Client: Which surface does this nanobody cover on the leucine rich repeat variant from Nostoc sp. CENA543?

The target sequence is: MAKLIELAEGRSSQRAWVAIHPSLPTQILSRLAADIDSDVRLNVAINPHTPVDILVKLADDKNSKVRFHTAINPNTPSSLSQQLLSNLANDKDSMIRLHVAKFLETPVDVLVQLAQDEHSEVRRAANNNPNR

The starting nanobody is: QVQLVESGGGLVQSGDSLRLSCTASGRISNFVFVGWYRQAPGKRRELVADINIYGRTKYADSVKGRFTISRDNTKDTVYLQMNSLKPEDTAVYYCNADDPTTFESYWGKGTQVTVSS

Predicted starting complex, target first:
Amino acid sequence: MAKLIELAEGRSSQRAWVAIHPSLPTQILSRLAADIDSDVRLNVAINPHTPVDILVKLADDKNSKVRFHTAINPNTPSSLSQQLLSNLANDKDSMIRLHVAKFLETPVDVLVQLAQDEHSEVRRAANNNPNR
Amino acid sequence: QVQLVESGGGLVQSGDSLRLSCTASGRISNFVFVGWYRQAPGKRRELVADINIYGRTKYADSVKGRFTISRDNTKDTVYLQMNSLKPEDTAVYYCNADDPTTFESYWGKGTQVTVSS
Repeated sequence: MAKLIELAEGRSSQRAWVAIHPSLPTQILSRLAADIDSDVRLNVAINPHTPVDILVKLADDKNSKVRFHTAINPNTPSSLSQQLLSNLANDKDSMIRLHVAKFLETPVDVLVQLAQDEHSEVRRAANNNPNR
Repeated sequence: QVQLVESGGGLVQSGDSLRLSCTASGRISNFVFVGWYRQAPGKRRELVADINIYGRTKYADSVKGRFTISRDNTKDTVYLQMNSLKPEDTAVYYCNADDPTTFESYWGKGTQVTVSS
């Protein structure tokens, strides 16, 4: 406990490292979900133990990688995940769209859209997705 | 830098089994997707099986029920158990892993699987 609190108040690399810890108290996770450093918030979104109310906040994060990881987190409600993936399929960053196309639980209608994407790698990933 | 090395390919007869291994020179445990792709002559590379960062698995319809993907994070290794092989499974099999922070993809050089009738 004392060590986790120390790391959560340390440098950004220390805060990012502790954000994925399986036993991190909810109060600390909530603070790290609002961290200035997007790598810290990213690791909160990745953590499989992050509670739903924190994930709902991360679903509105300004960073699209944070929103992507929120969408695929196992605790994220299915309707919110589908909403996030549908939105991220229109992201300006083709790497985000590529990862939406590669995610195996991406809804079929989103994959159909991505199969017509301007970038060939996104189209290929969408066409190779077994859910299409 | 992550380097992926596949092994376990070969020439087998229809109905046989093979087990492919993909070993990483770096830590593979946090990658968003770790999986197997294959490319047959004259065809596009296609997904065979994927295991995500949370341990959930997905399979192409053509291999469902015959192939099993698994991972051992203590060895930084991902396995593909291929049972009831068919000539249609003949391809070069590639290991792939995506970095969760940068989204960069790493690919192995591939291992040949040939299934004779």

Consultant: It covers neighbouring helices and their connecting loops, where hydrophobic side chains mix with histidines and lysines. All structures and binding effects here are computed predictions, not laboratory measurements. Numbering runs sequentially along each chain, without an antibody scheme. Each design builds on the best so far, the incumbent.

Client: What does Y54H do in CDR2?

Consultant: It is predicted to weaken binding greatly. The binder's Y54 lies against target I46, P48, I72, N73 and P74 and hydrogen bonds to the I46 backbone. With histidine, no reliable binding arrangement emerges. The smaller, more polar ring probably cannot both cover this patch and reach that backbone.

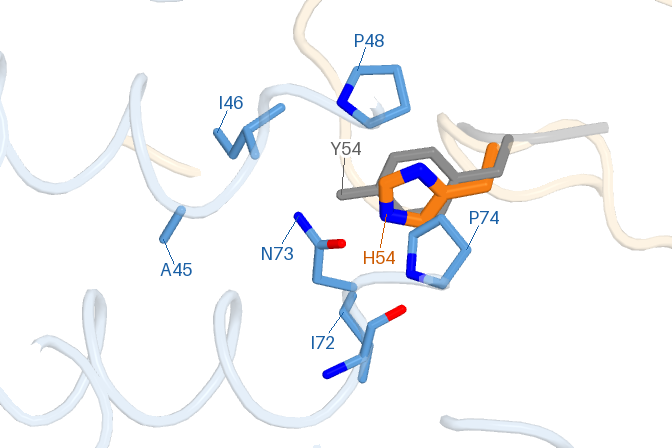
Y54H beside target I46, P48, I72, N73 and P74, with the old side chain gray, the new one orange and target residues blue. These views use one predicted model apiece and draw its polar contacts as dashes; a bond that most other predictions lack is treated as absent in the text.

Client: And T57P, in the same loop?

Consultant: Predicted affinity rises sharply, making this the incumbent. T57 has no consistent target contact, proline only grazes target L104, and the binder's framework L47 loses contact with target P130. These contacts do not explain the gain, though proline restricts the backbone and may steady CDR2.

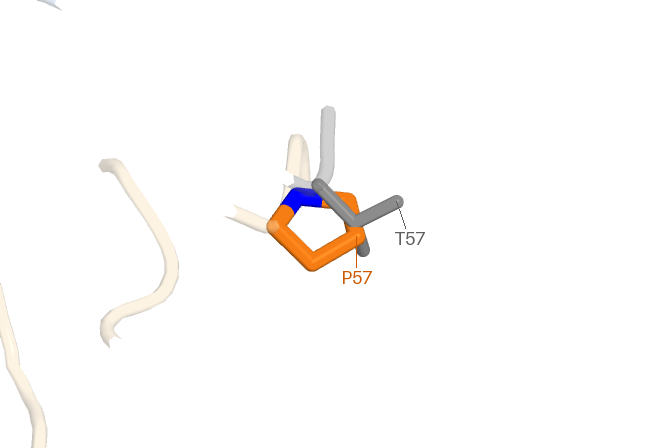
T57P, with no target residue near enough to draw.

Client: What about P100Y in CDR3?

Consultant: It is expected to enhance affinity greatly, and joins P57 in the incumbent. Proline offers just a backbone hydrogen bond to target H69. Tyrosine keeps that, rests against target L42 and I46, and hydrogen bonds to N43, while binder V32 gains contact with H69. A large ring with a polar tip seems well matched to this hydrophobic patch and its polar neighbour.

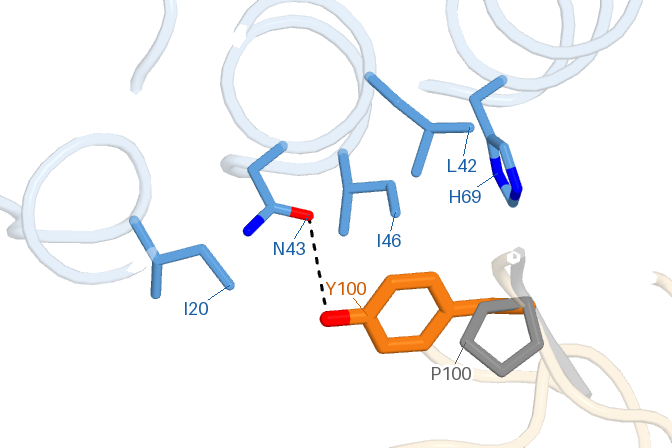
P100Y with target I20, L42, N43, I46 and H69.

Client: How do Y100P and T101S fare together?

Consultant: They are predicted to impair binding severely. Proline gives up target L42, N43 and I46, retaining only the backbone bond to H69. Serine, like threonine, bonds through its backbone to target K65. Undoing the tyrosine gain could account for the loss, but this design does not isolate serine's effect.

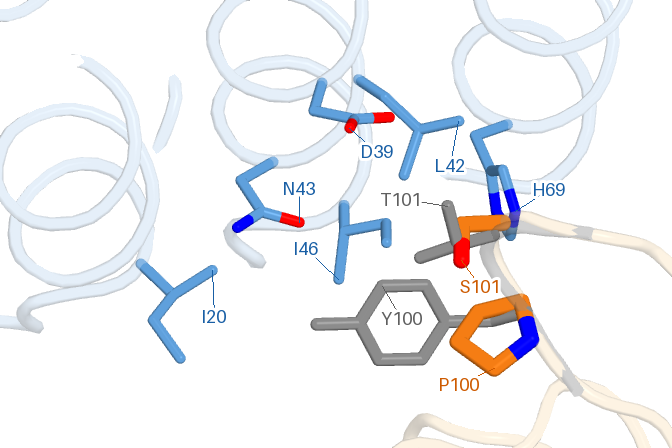
Y100P and T101S with target D39, L42, N43, I46 and H69.

Client: Suppose Y54F is paired with D98N?

Consultant: Predicted affinity falls steeply. In the incumbent, D98 in CDR3 touches and hydrogen bonds to target H99 and forms a salt bridge with target K102. The pair removes that negative charge along with the Y54 hydroxyl, and the binder's placement becomes uncertain. Either replacement could be responsible.

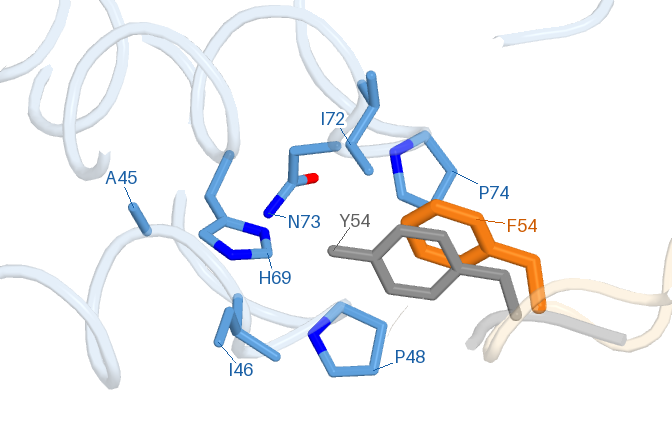
Y54F laid onto the incumbent's pose, with target I46, P48, I72, N73 and P74.

Client: What happens with D99H in CDR3?

Consultant: It is predicted to be harmless but no real help, so the incumbent keeps D99. Neither side chain makes a lasting contact with the target, which may be why the change in charge and shape matters so little.

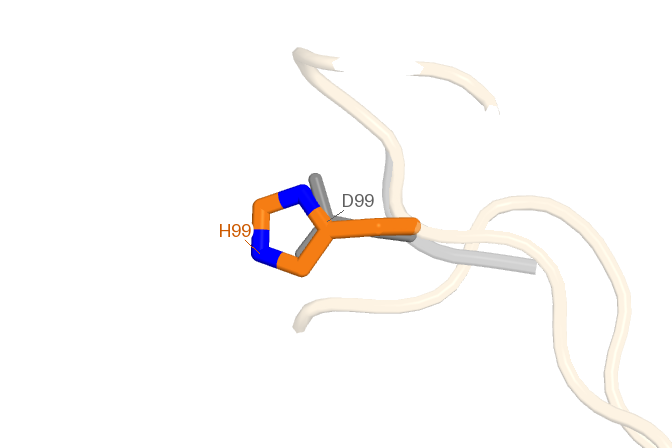
D99H, with no target residue within drawing range.

Client: And R56N, back in CDR2?

Consultant: It is expected to reduce affinity substantially. R56 forms a salt bridge with target E105, whereas the asparagine design has no dependable fit. Asparagine is both shorter and neutral, so the loss could reflect reach, charge or both.

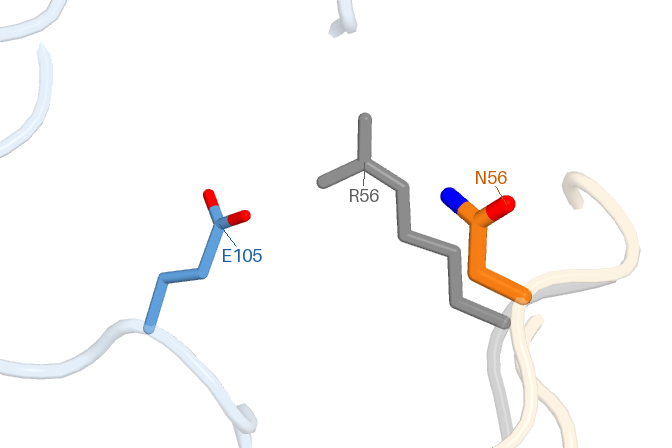
R56N with target E105.

Client: What does Y54F do alone?

Consultant: It is predicted to be very harmful. The complex cannot be modelled with confidence, although phenylalanine keeps the ring that lies on the patch around target P48 and I72. Only the hydroxyl is missing, which suggests that the hydrogen bond to the target's I46 backbone is important.

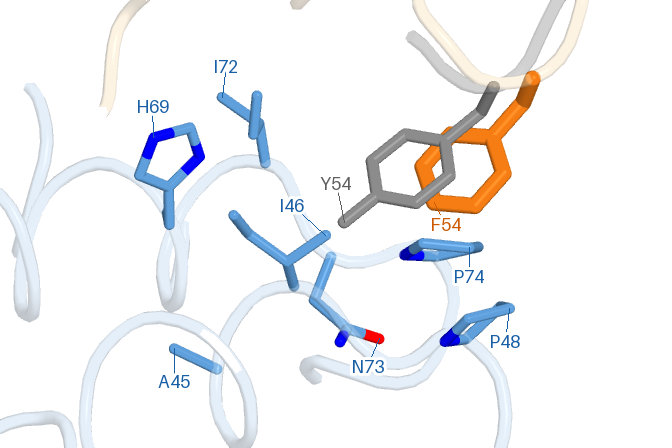
Y54F superimposed on the incumbent's pose, near target A45, I46, P48 and I72.

Client: How about F103L in the binder's CDR3?

Consultant: It is predicted to weaken binding markedly. The binder's F103 nestles among target K65, F68, M95, I96 and H99. Leucine still reaches K65, M95 and H99 but loses F68 and I96. Being hydrophobic is apparently not enough, and the broad ring probably fills this site better.

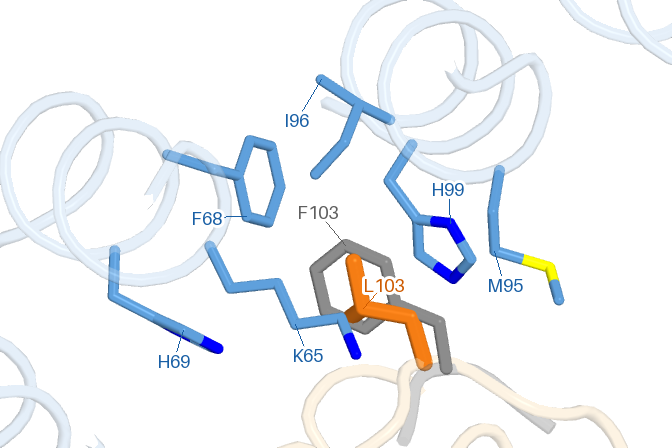
Binder F103L with target K65, F68, M95, I96 and H99.

Client: What comes of D98E?

Consultant: Predicted affinity falls a long way. Glutamate keeps the hydrogen bond to target H99 and the salt bridge with K102, but no longer sits snugly against H99. Binder F33 also trades target H99 and K102 for F68, and binder L47 moves from target N128 to L104 and P130. The extra length seems to preserve the charge pairing at the cost of the surrounding fit.

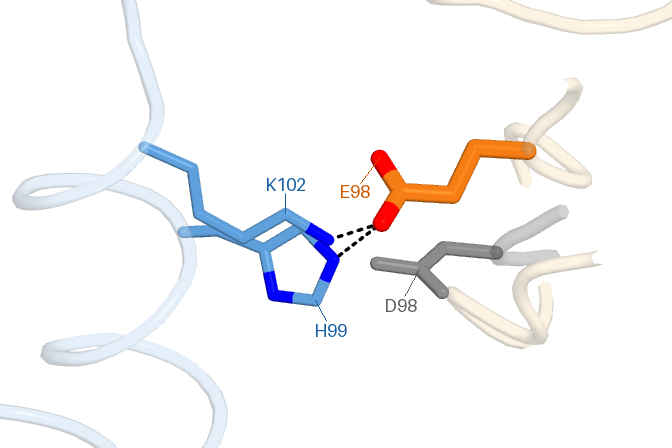
D98E with target H99 and K102.

Client: And Y100I?

Consultant: It is predicted to impair binding, though less drastically. Isoleucine touches target I46 and H69 and keeps the backbone bond, but loses L42 and the hydrogen bond to N43. Binder T101 picks up L42, apparently without making up for tyrosine's reach and polar tip. Y100 stays.

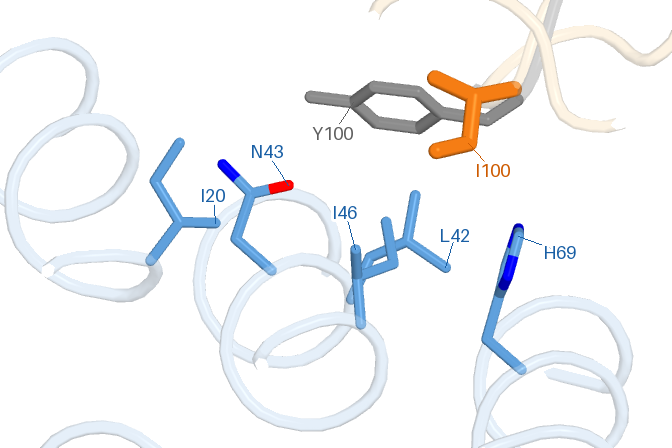
Y100I with target I20, L42, N43, I46 and H69.

Client: What if the binder takes both T101A and F103Y?

Consultant: The pair is expected to reduce affinity greatly, and yields no convincing complex. Alanine could in principle retain the backbone bond to target K65, while tyrosine brings a hydroxyl to the largely hydrophobic site around target M95 and I96. That may be costly, but the two effects cannot be separated.

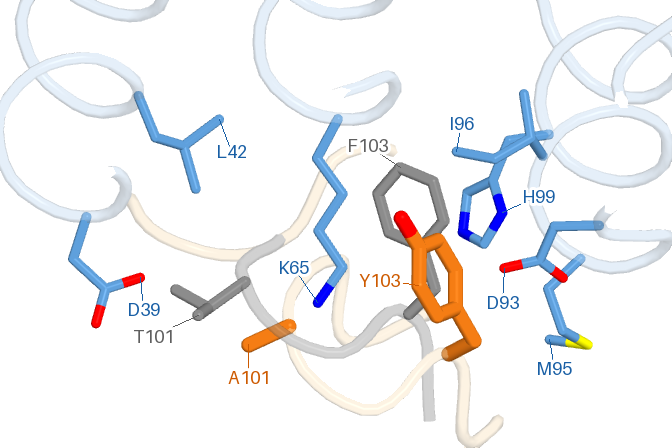
Binder T101A and F103Y with target L42, K65, M95, I96 and H99.

Client: How does D98N fare alongside Y100T?

Consultant: This design is predicted to be very harmful, with no trustworthy placement on the target. Asparagine cannot form the salt bridge to target K102, and threonine is probably too short to span target L42, N43 and I46. How much each contributes is unresolved.

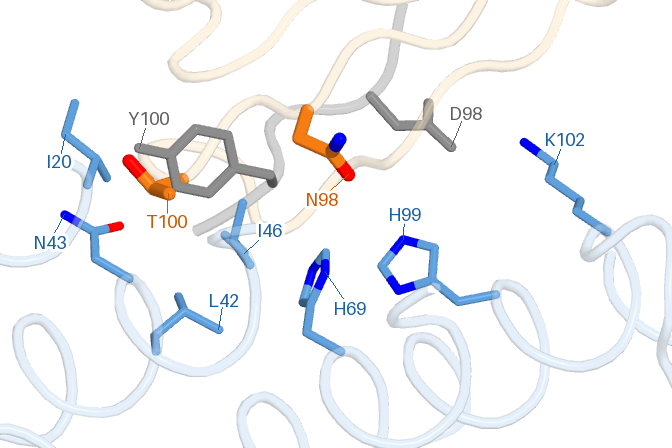
D98N and Y100T with target L42, N43, I46, H69, H99 and K102.

Client: What about F33Q in CDR1 with Y54V?

Consultant: Predicted affinity falls sharply. The incumbent's F33 leans on the target's H99, K102 and F103, while Y54 covers the patch around target P48. With both rings gone, the binding geometry is uncertain. Lost aromatic packing is a plausible cause, though neither replacement is isolated.

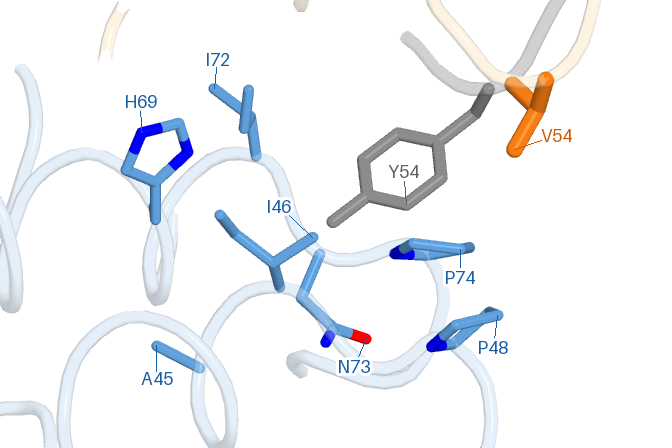
Y54V laid onto the incumbent's pose, with target I46, P48, I72 and P74.

Client: And N52D in CDR2 with T101S?

Consultant: Together they are predicted to improve binding, and both enter the incumbent. Their own contacts stay the same: position 52 just brushes target F103, and position 101 keeps its backbone bond to target K65. Binder R56, however, leaves target E105 to hydrogen bond with the target's I72 backbone and lie against its F103. The new aspartate might redirect that arginine, but neither replacement can take the credit alone.

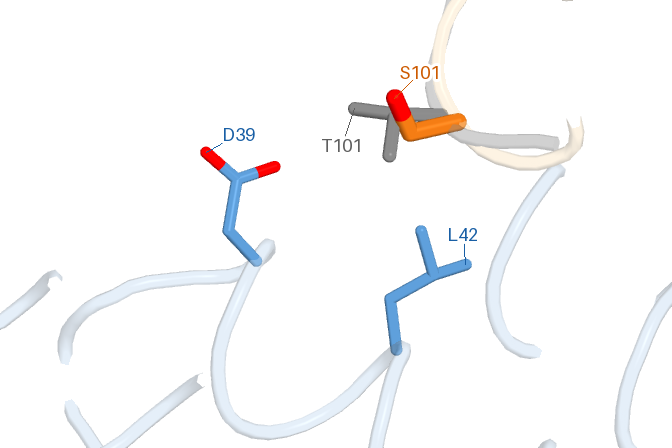
T101S with target D39 and L42.

Client: What follows from Y54V with R56I?

Consultant: They are predicted to weaken binding severely, and no clear bound arrangement remains. Y54 and R56 hydrogen bond to the target backbone at I46 and I72, respectively. Valine and isoleucine are shorter and their side chains cannot make such bonds, which may explain the combined loss.

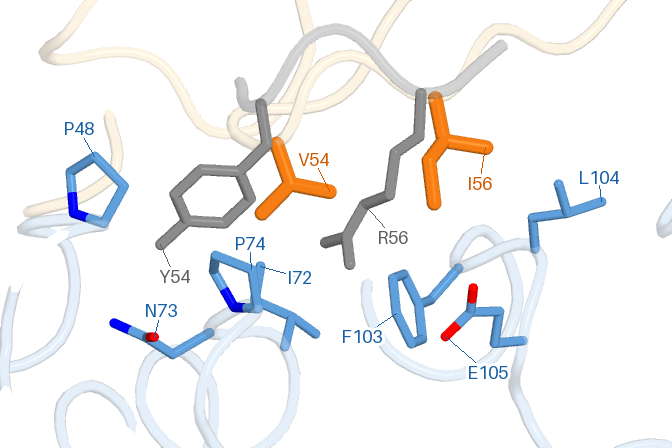
Y54V and R56I with target P48, I72, N73, P74, F103 and E105.

Client: Which design comes out best overall?

Consultant: The one carrying N52D, T57P, P100Y and T101S. Its interface is modelled with confidence, and its predicted affinity is far above that of the starting nanobody.

Its sequence is: QVQLVESGGGLVQSGDSLRLSCTASGRISNFVFVGWYRQAPGKRRELVADIDIYGRPKYADSVKGRFTISRDNTKDTVYLQMNSLKPEDTAVYYCNADDYSTFESYWGKGTQVTVSS

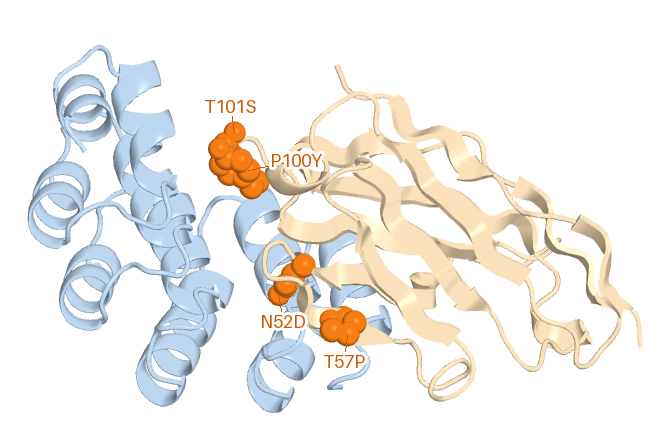
The whole final complex, with the target pale blue, the binder pale orange and side chains that differ from the start as orange spheres.

Client: So what does this target want from a binder?

Consultant: The predictions favor aromatic side chains matched to each patch: tyrosine at binder position 54 to reach the target's I46 backbone, tyrosine at 100 across target L42, N43 and I46, and phenylalanine at 103 against target F68, M95 and I96. They also favor a short, acidic aspartate at 98 facing target H99 and K102, and a long arginine at 56, whose salt bridge to target E105 appears dispensable. Binder F33 adds packing, though its individual worth is untested. Proline at 57 is favored despite minimal contact, as are D52 and S101 taken together, while binder position 99 tolerates histidine. The predictions argue against shrinking the interface rings, removing the Y54 hydroxyl, lengthening D98 or replacing R56 with a short, neutral side chain.